Interviewer: The target is a putative endonuclease from Alphaproteobacteria, possibly a single domain of it, with this sequence: MEEQAFVYIMASGFNGTIYLGSTLNLAKRVWEHRNAVVAGFTKKYDCKLLVWYELAGSWEAARQRELHMKEWKRDWKLREINGFNPSWDDLYDRIALP

The starting binder is a nanobody, numbered sequentially along its chain: QVQLVESGGGLAKPGGSLRLSCVATGTIYSIGFMGWYRQAPGKDRELVAEISDEGGTNYADSVKGRFTISRDDAKNAVYLQMSDLKSEDTAVYYCNIEVDEPWGGEITTKPYWGQGTRVTVSS

Where does it sit?

Designer: The site spans helices, strands and loops. The target's R29, R63, K70, R74 and K77 supply positive charge, its F41, Y45 and W59 offer aromatic surfaces, and a strand exposes backbone at its I18. All structures here are predictions, and every verdict on binding is computed from them, not measured. Each candidate is compared with the baseline, the best design so far.

Interviewer: What does G105E do in the nanobody's CDR3?

Designer: It ranks worse. Glycine makes backbone hydrogen bonds to the target's I18 and R74. Glutamate keeps those and adds packing and a salt bridge with R74, so the contacts don't explain the decline. Perhaps this stretch of loop needs glycine's conformational freedom.

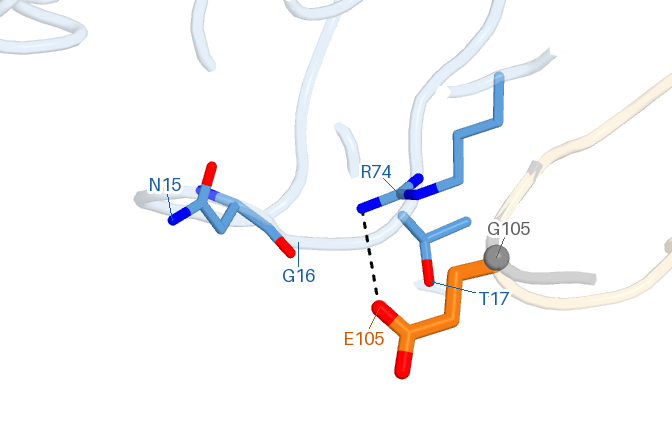
G105E near the target's G16, T17 and R74, with the old side chain gray, the new one orange and target residues blue. In every panel, a dashed line is a polar contact in that particular model; some don't hold up in repeat predictions, and the text doesn't count them.

Interviewer: And D53S, in CDR2?

Designer: Predicted affinity is far lower. The aspartate forms a salt bridge with the target's R29, whereas the serine version can't be placed on the target with confidence. Serine is polar but neutral, which suggests the charge matters.

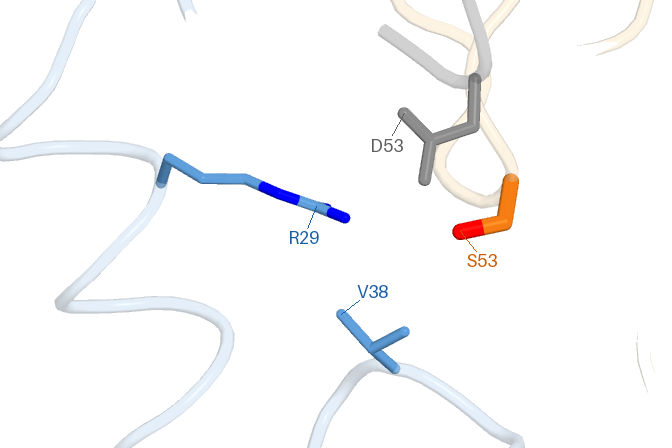
D53S beside the target's R29 and V38.

Interviewer: What about D53Y?

Designer: That also ranks far worse, again without a reliable binding arrangement. Tyrosine could in principle stack against arginine, but it cannot form the salt bridge to the target's R29. With both a small and a large neutral residue faring badly, lost charge is the simplest inference.

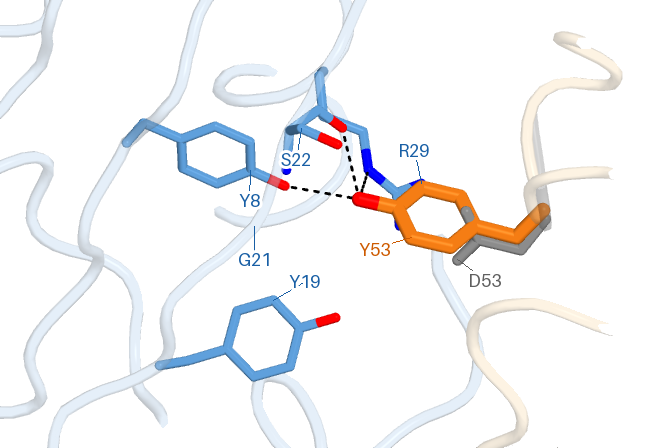
D53Y with the target's Y19, S22 and R29.

Interviewer: How does F33L fare in CDR1?

Designer: It underperforms in silico by a wide margin. Phenylalanine lies against the target's W59 and R63, and with leucine the complex becomes uncertain. Leucine is hydrophobic too, but probably lacks the broad, flat face that suits an indole ring and an arginine.

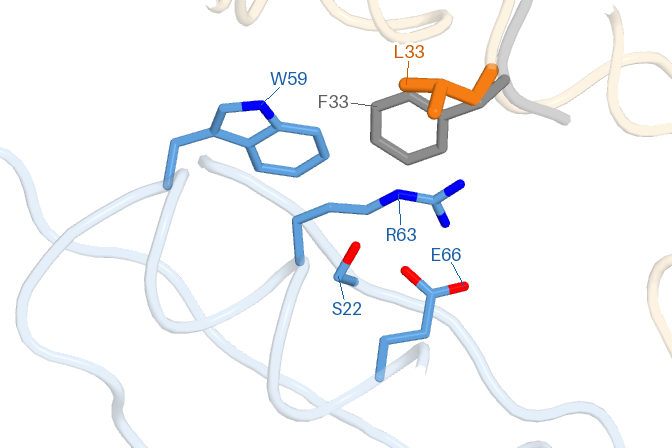
F33L near the target's W59, R63 and E66.

Interviewer: Take G56N, in CDR2.

Designer: Predicted affinity is higher. Glycine only grazes the target's W59, while asparagine rests against both W59 and L24. The side chain seems to fill space that glycine leaves empty. G56N joins the baseline.

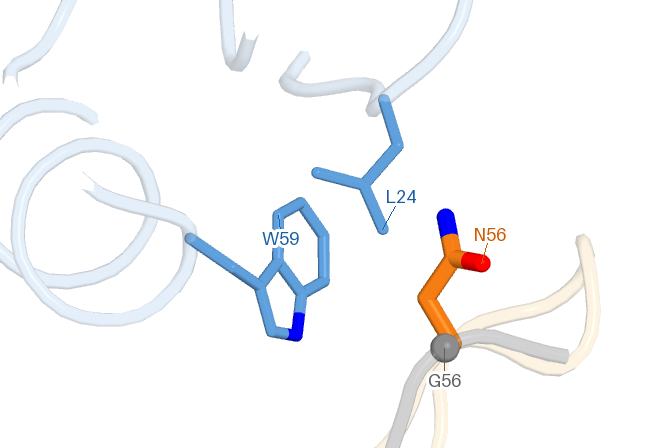
G56N beside the target's L24 and W59.

Interviewer: What happens with F33Q?

Designer: It is predicted to diminish binding sharply. No dependable pose emerges to replace the one with phenylalanine against the target's W59 and R63. Glutamine has reach, but its flexible, polar side chain is presumably a poor substitute for a ring.

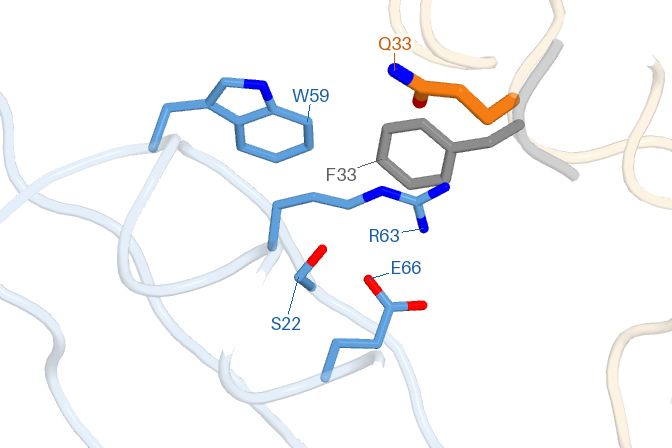
F33Q with the target's W59, R63 and E66.

Interviewer: And P102G, in CDR3?

Designer: The candidate ranks far worse. Proline nestles against the target's F41 and Y45, which glycine hardly reaches. The binder's D100 picks up packing on F41 and its I107 on Y45, but that evidently doesn't compensate. Proline likely contributes both a nonpolar surface and a stiffer loop.

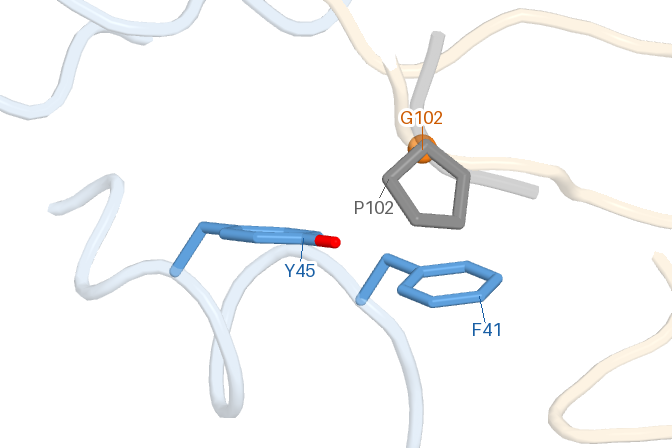
P102G next to the target's F41 and Y45.

Interviewer: What of Y29L, in the binder's CDR1?

Designer: Predicted affinity is much lower. Tyrosine and leucine both sit against the target's G40 and F41, so the contacts alone don't account for it. The larger aromatic ring may cover that surface better or support the shape of CDR1.

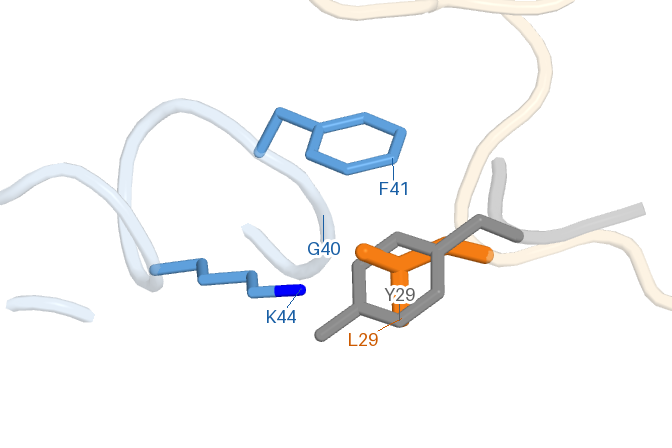
Y29L near the target's G40, F41 and K44.

Interviewer: How about D100E, in CDR3?

Designer: It outperforms the baseline in silico. Aspartate just brushes the target's F41, whereas glutamate packs against it and hydrogen bonds to its backbone. The charge is unchanged, so the extra methylene probably supplies the needed reach.

Elsewhere, the binder's E98 gains a salt bridge to the target's K70, and the binder's I107 settles against the target's Y45, though the binder's T109 stops packing on K70. The baseline now carries G56N/D100E.

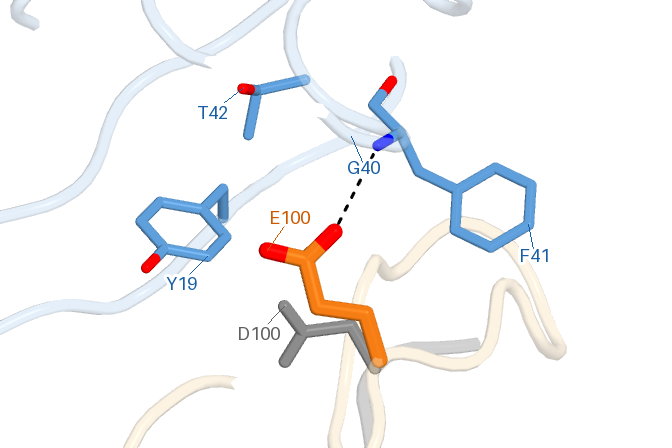
D100E with the target's G40, F41 and T42.

Interviewer: And its neighbor, with E101Q?

Designer: It ranks about the same. Either side chain makes only glancing contact with the target's F41, so the charge seems to matter little. The binder's I107 loses its packing on the target's Y45 at no evident cost. The baseline keeps E101.

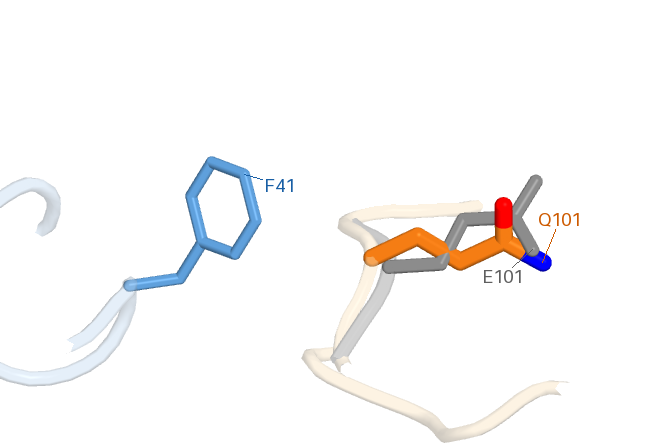
E101Q beside the target's F41.

Interviewer: What does N56G do, restoring the original residue?

Designer: It is predicted to diminish binding. The asparagine's packing on the target's L24 and W59 shrinks to a faint touch on W59. The binder's N58 now leans on W59, apparently without making up the difference. This supports the value of N56 with E100 present too, and it stays.

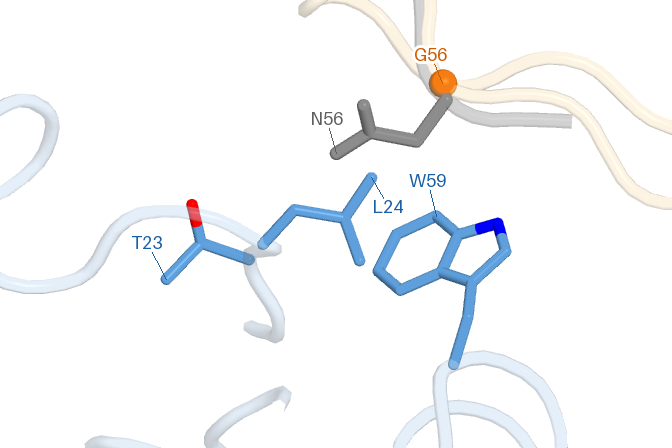
N56G near the target's T23, L24 and W59.

Interviewer: What about E106M, in CDR3?

Designer: Predicted affinity is essentially unchanged. Methionine keeps the glutamate's packing on the target's I18, R74 and K77 but gives up the salt bridge to K77. The binder's E98 also comes near the target's like-charged E66. A long side chain may matter more at 106 than its charge. The baseline retains E106.

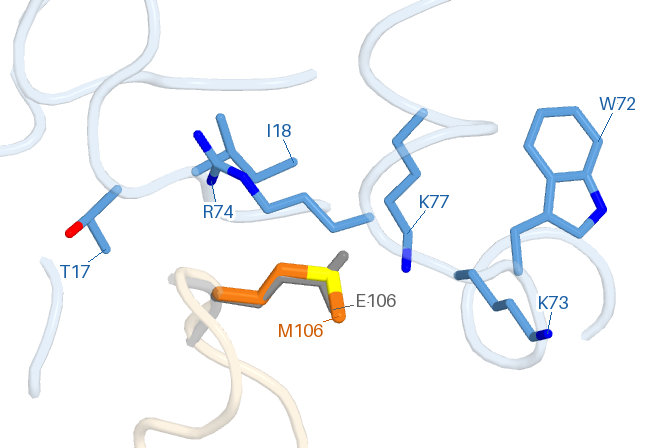
E106M with the target's I18, R74 and K77.

Interviewer: And F33D?

Designer: It ranks far worse. Aspartate forms a salt bridge with the target's R63 and still packs on it, but loses the target's W59. The binder's E50 also stops packing on R63, and its T57 loses a backbone hydrogen bond to W59. A new charge pair apparently cannot replace a ring that touches both residues.

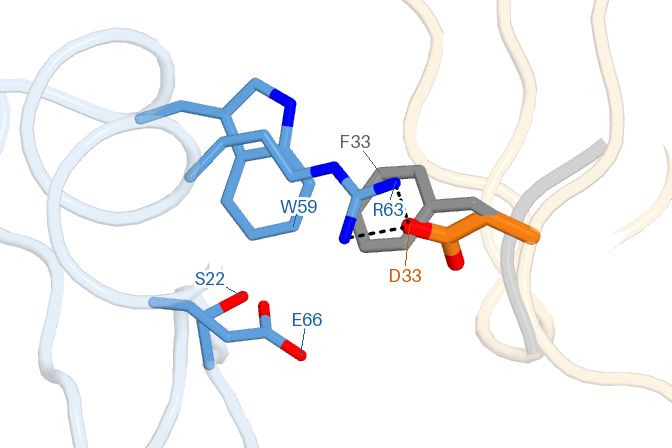
F33D near the target's W59, R63 and E66.

Interviewer: How does E98G fare, in CDR3?

Designer: Predicted affinity is lower. Glutamate forms salt bridges to the target's R63 and K70, while glycine makes no lasting contact. The binder's E100 also loses its packing and hydrogen bond at the target's F41, and the binder's I107 leaves the target's Y45. That suggests E98 helps position the rest of the loop.

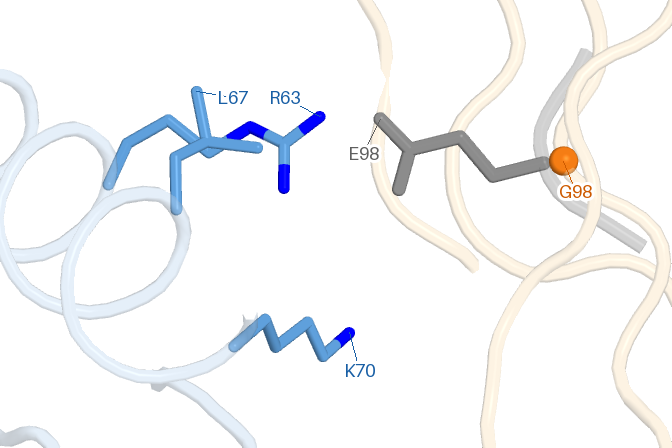
E98G with the target's R63, L67 and K70.

Interviewer: What happens with F33Y?

Designer: It underperforms in silico, though less severely than the other replacements there. Tyrosine keeps the packing on the target's W59 and R63, but the binder's I107 loses the target's Y45, and the binder's T109 loses its hydrogen bond to the target's K70. The ring seems to preserve the local fit, while the added hydroxyl may shift the pose.

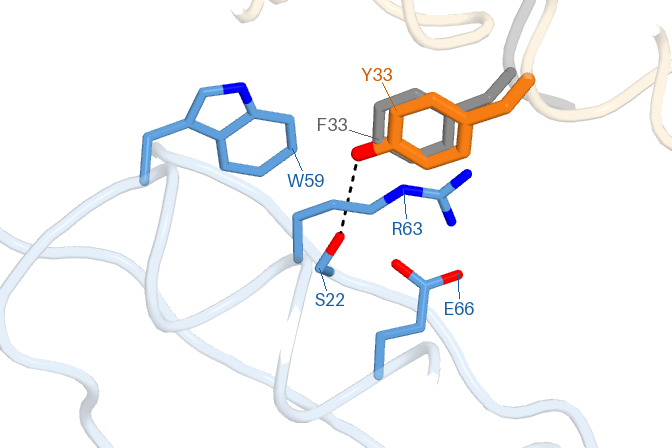
F33Y beside the target's W59, R63 and E66.

Interviewer: And T57S, in CDR2?

Designer: It performs on a par with the baseline in silico. Both residues hydrogen bond to the target's W59 through their backbone, which would explain why threonine's methyl group is dispensable. T57 stays.

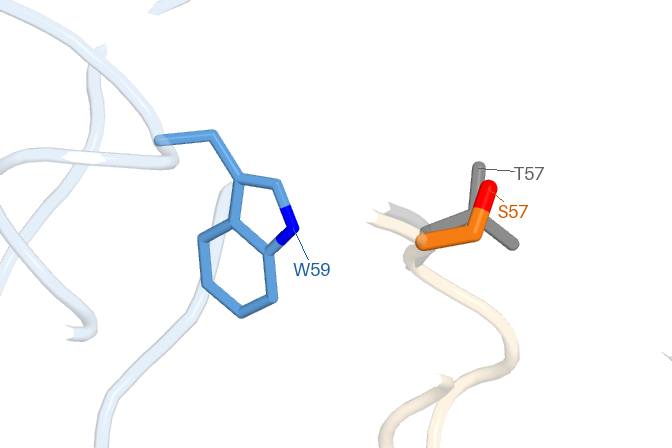
T57S next to the target's W59.

Interviewer: What does E98L do?

Designer: It ranks worse. Leucine scarcely meets the target's R63 and cannot form the salt bridges to R63 and K70. The binder's I107 again loses the target's Y45, and the binder's T109 loses its hydrogen bond to K70. Since glycine and leucine both fall short, this spot probably calls for negative charge, and bulk alone won't do.

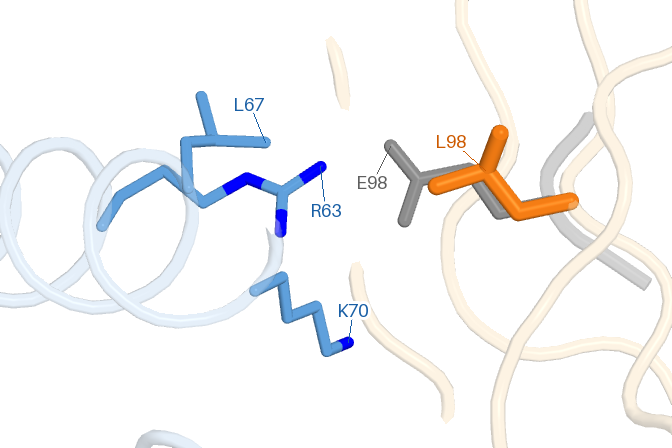
E98L near the target's R63, L67 and K70.

Interviewer: Which design comes out best overall?

Designer: The one carrying G56N/D100E, which ranks far better than the start and has a confidently predicted interface. Its sequence is: QVQLVESGGGLAKPGGSLRLSCVATGTIYSIGFMGWYRQAPGKDRELVAEISDEGNTNYADSVKGRFTISRDDAKNAVYLQMSDLKSEDTAVYYCNIEVEEPWGGEITTKPYWGQGTRVTVSS

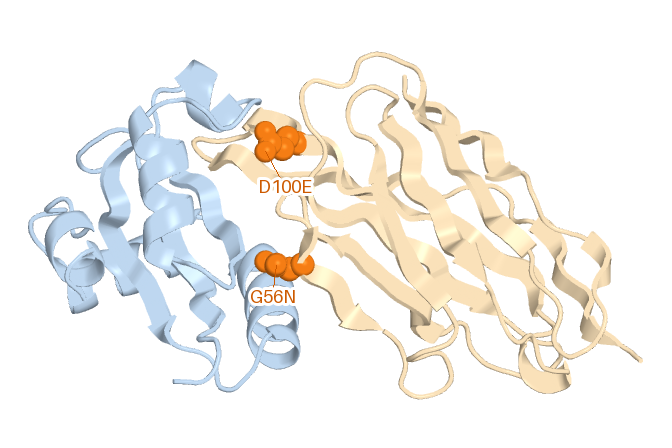
The final complex, with the target pale blue, the binder pale orange and the side chains changed by G56N/D100E as orange spheres.

Interviewer: So what does this target want from a binder?

Designer: The predictions favor close packing on its aromatic residues and well-placed acids against its basic ones. For the target's W59 and R63, they favor phenylalanine at binder position 33, with asparagine at 56 covering W59 and L24. Around the target's F41, they favor tyrosine at binder position 29, glutamate at 100 to reach the backbone, and proline at 102, which also meets the target's Y45.

The binder's D53 pairs with the target's R29, and its E98 with R63 and K70, and both seem to need their charge. Glycine is preferred to glutamate at binder position 105, where the backbone bonds to the target's I18. The binder's E50, E54 and I107 also contribute contacts, but no candidate tests them. There is some latitude for serine at 57, glutamine at 101 and methionine at 106, each without predicted gain.

The predictions argue against trading the rings at binder positions 29 and 33 for leucine, adding polarity at 33, neutralizing 53 or 98, and putting glycine at 56 or 102. They also warn against pursuing salt bridges for their own sake, since G105E and F33D each add one and still have lower predicted affinity.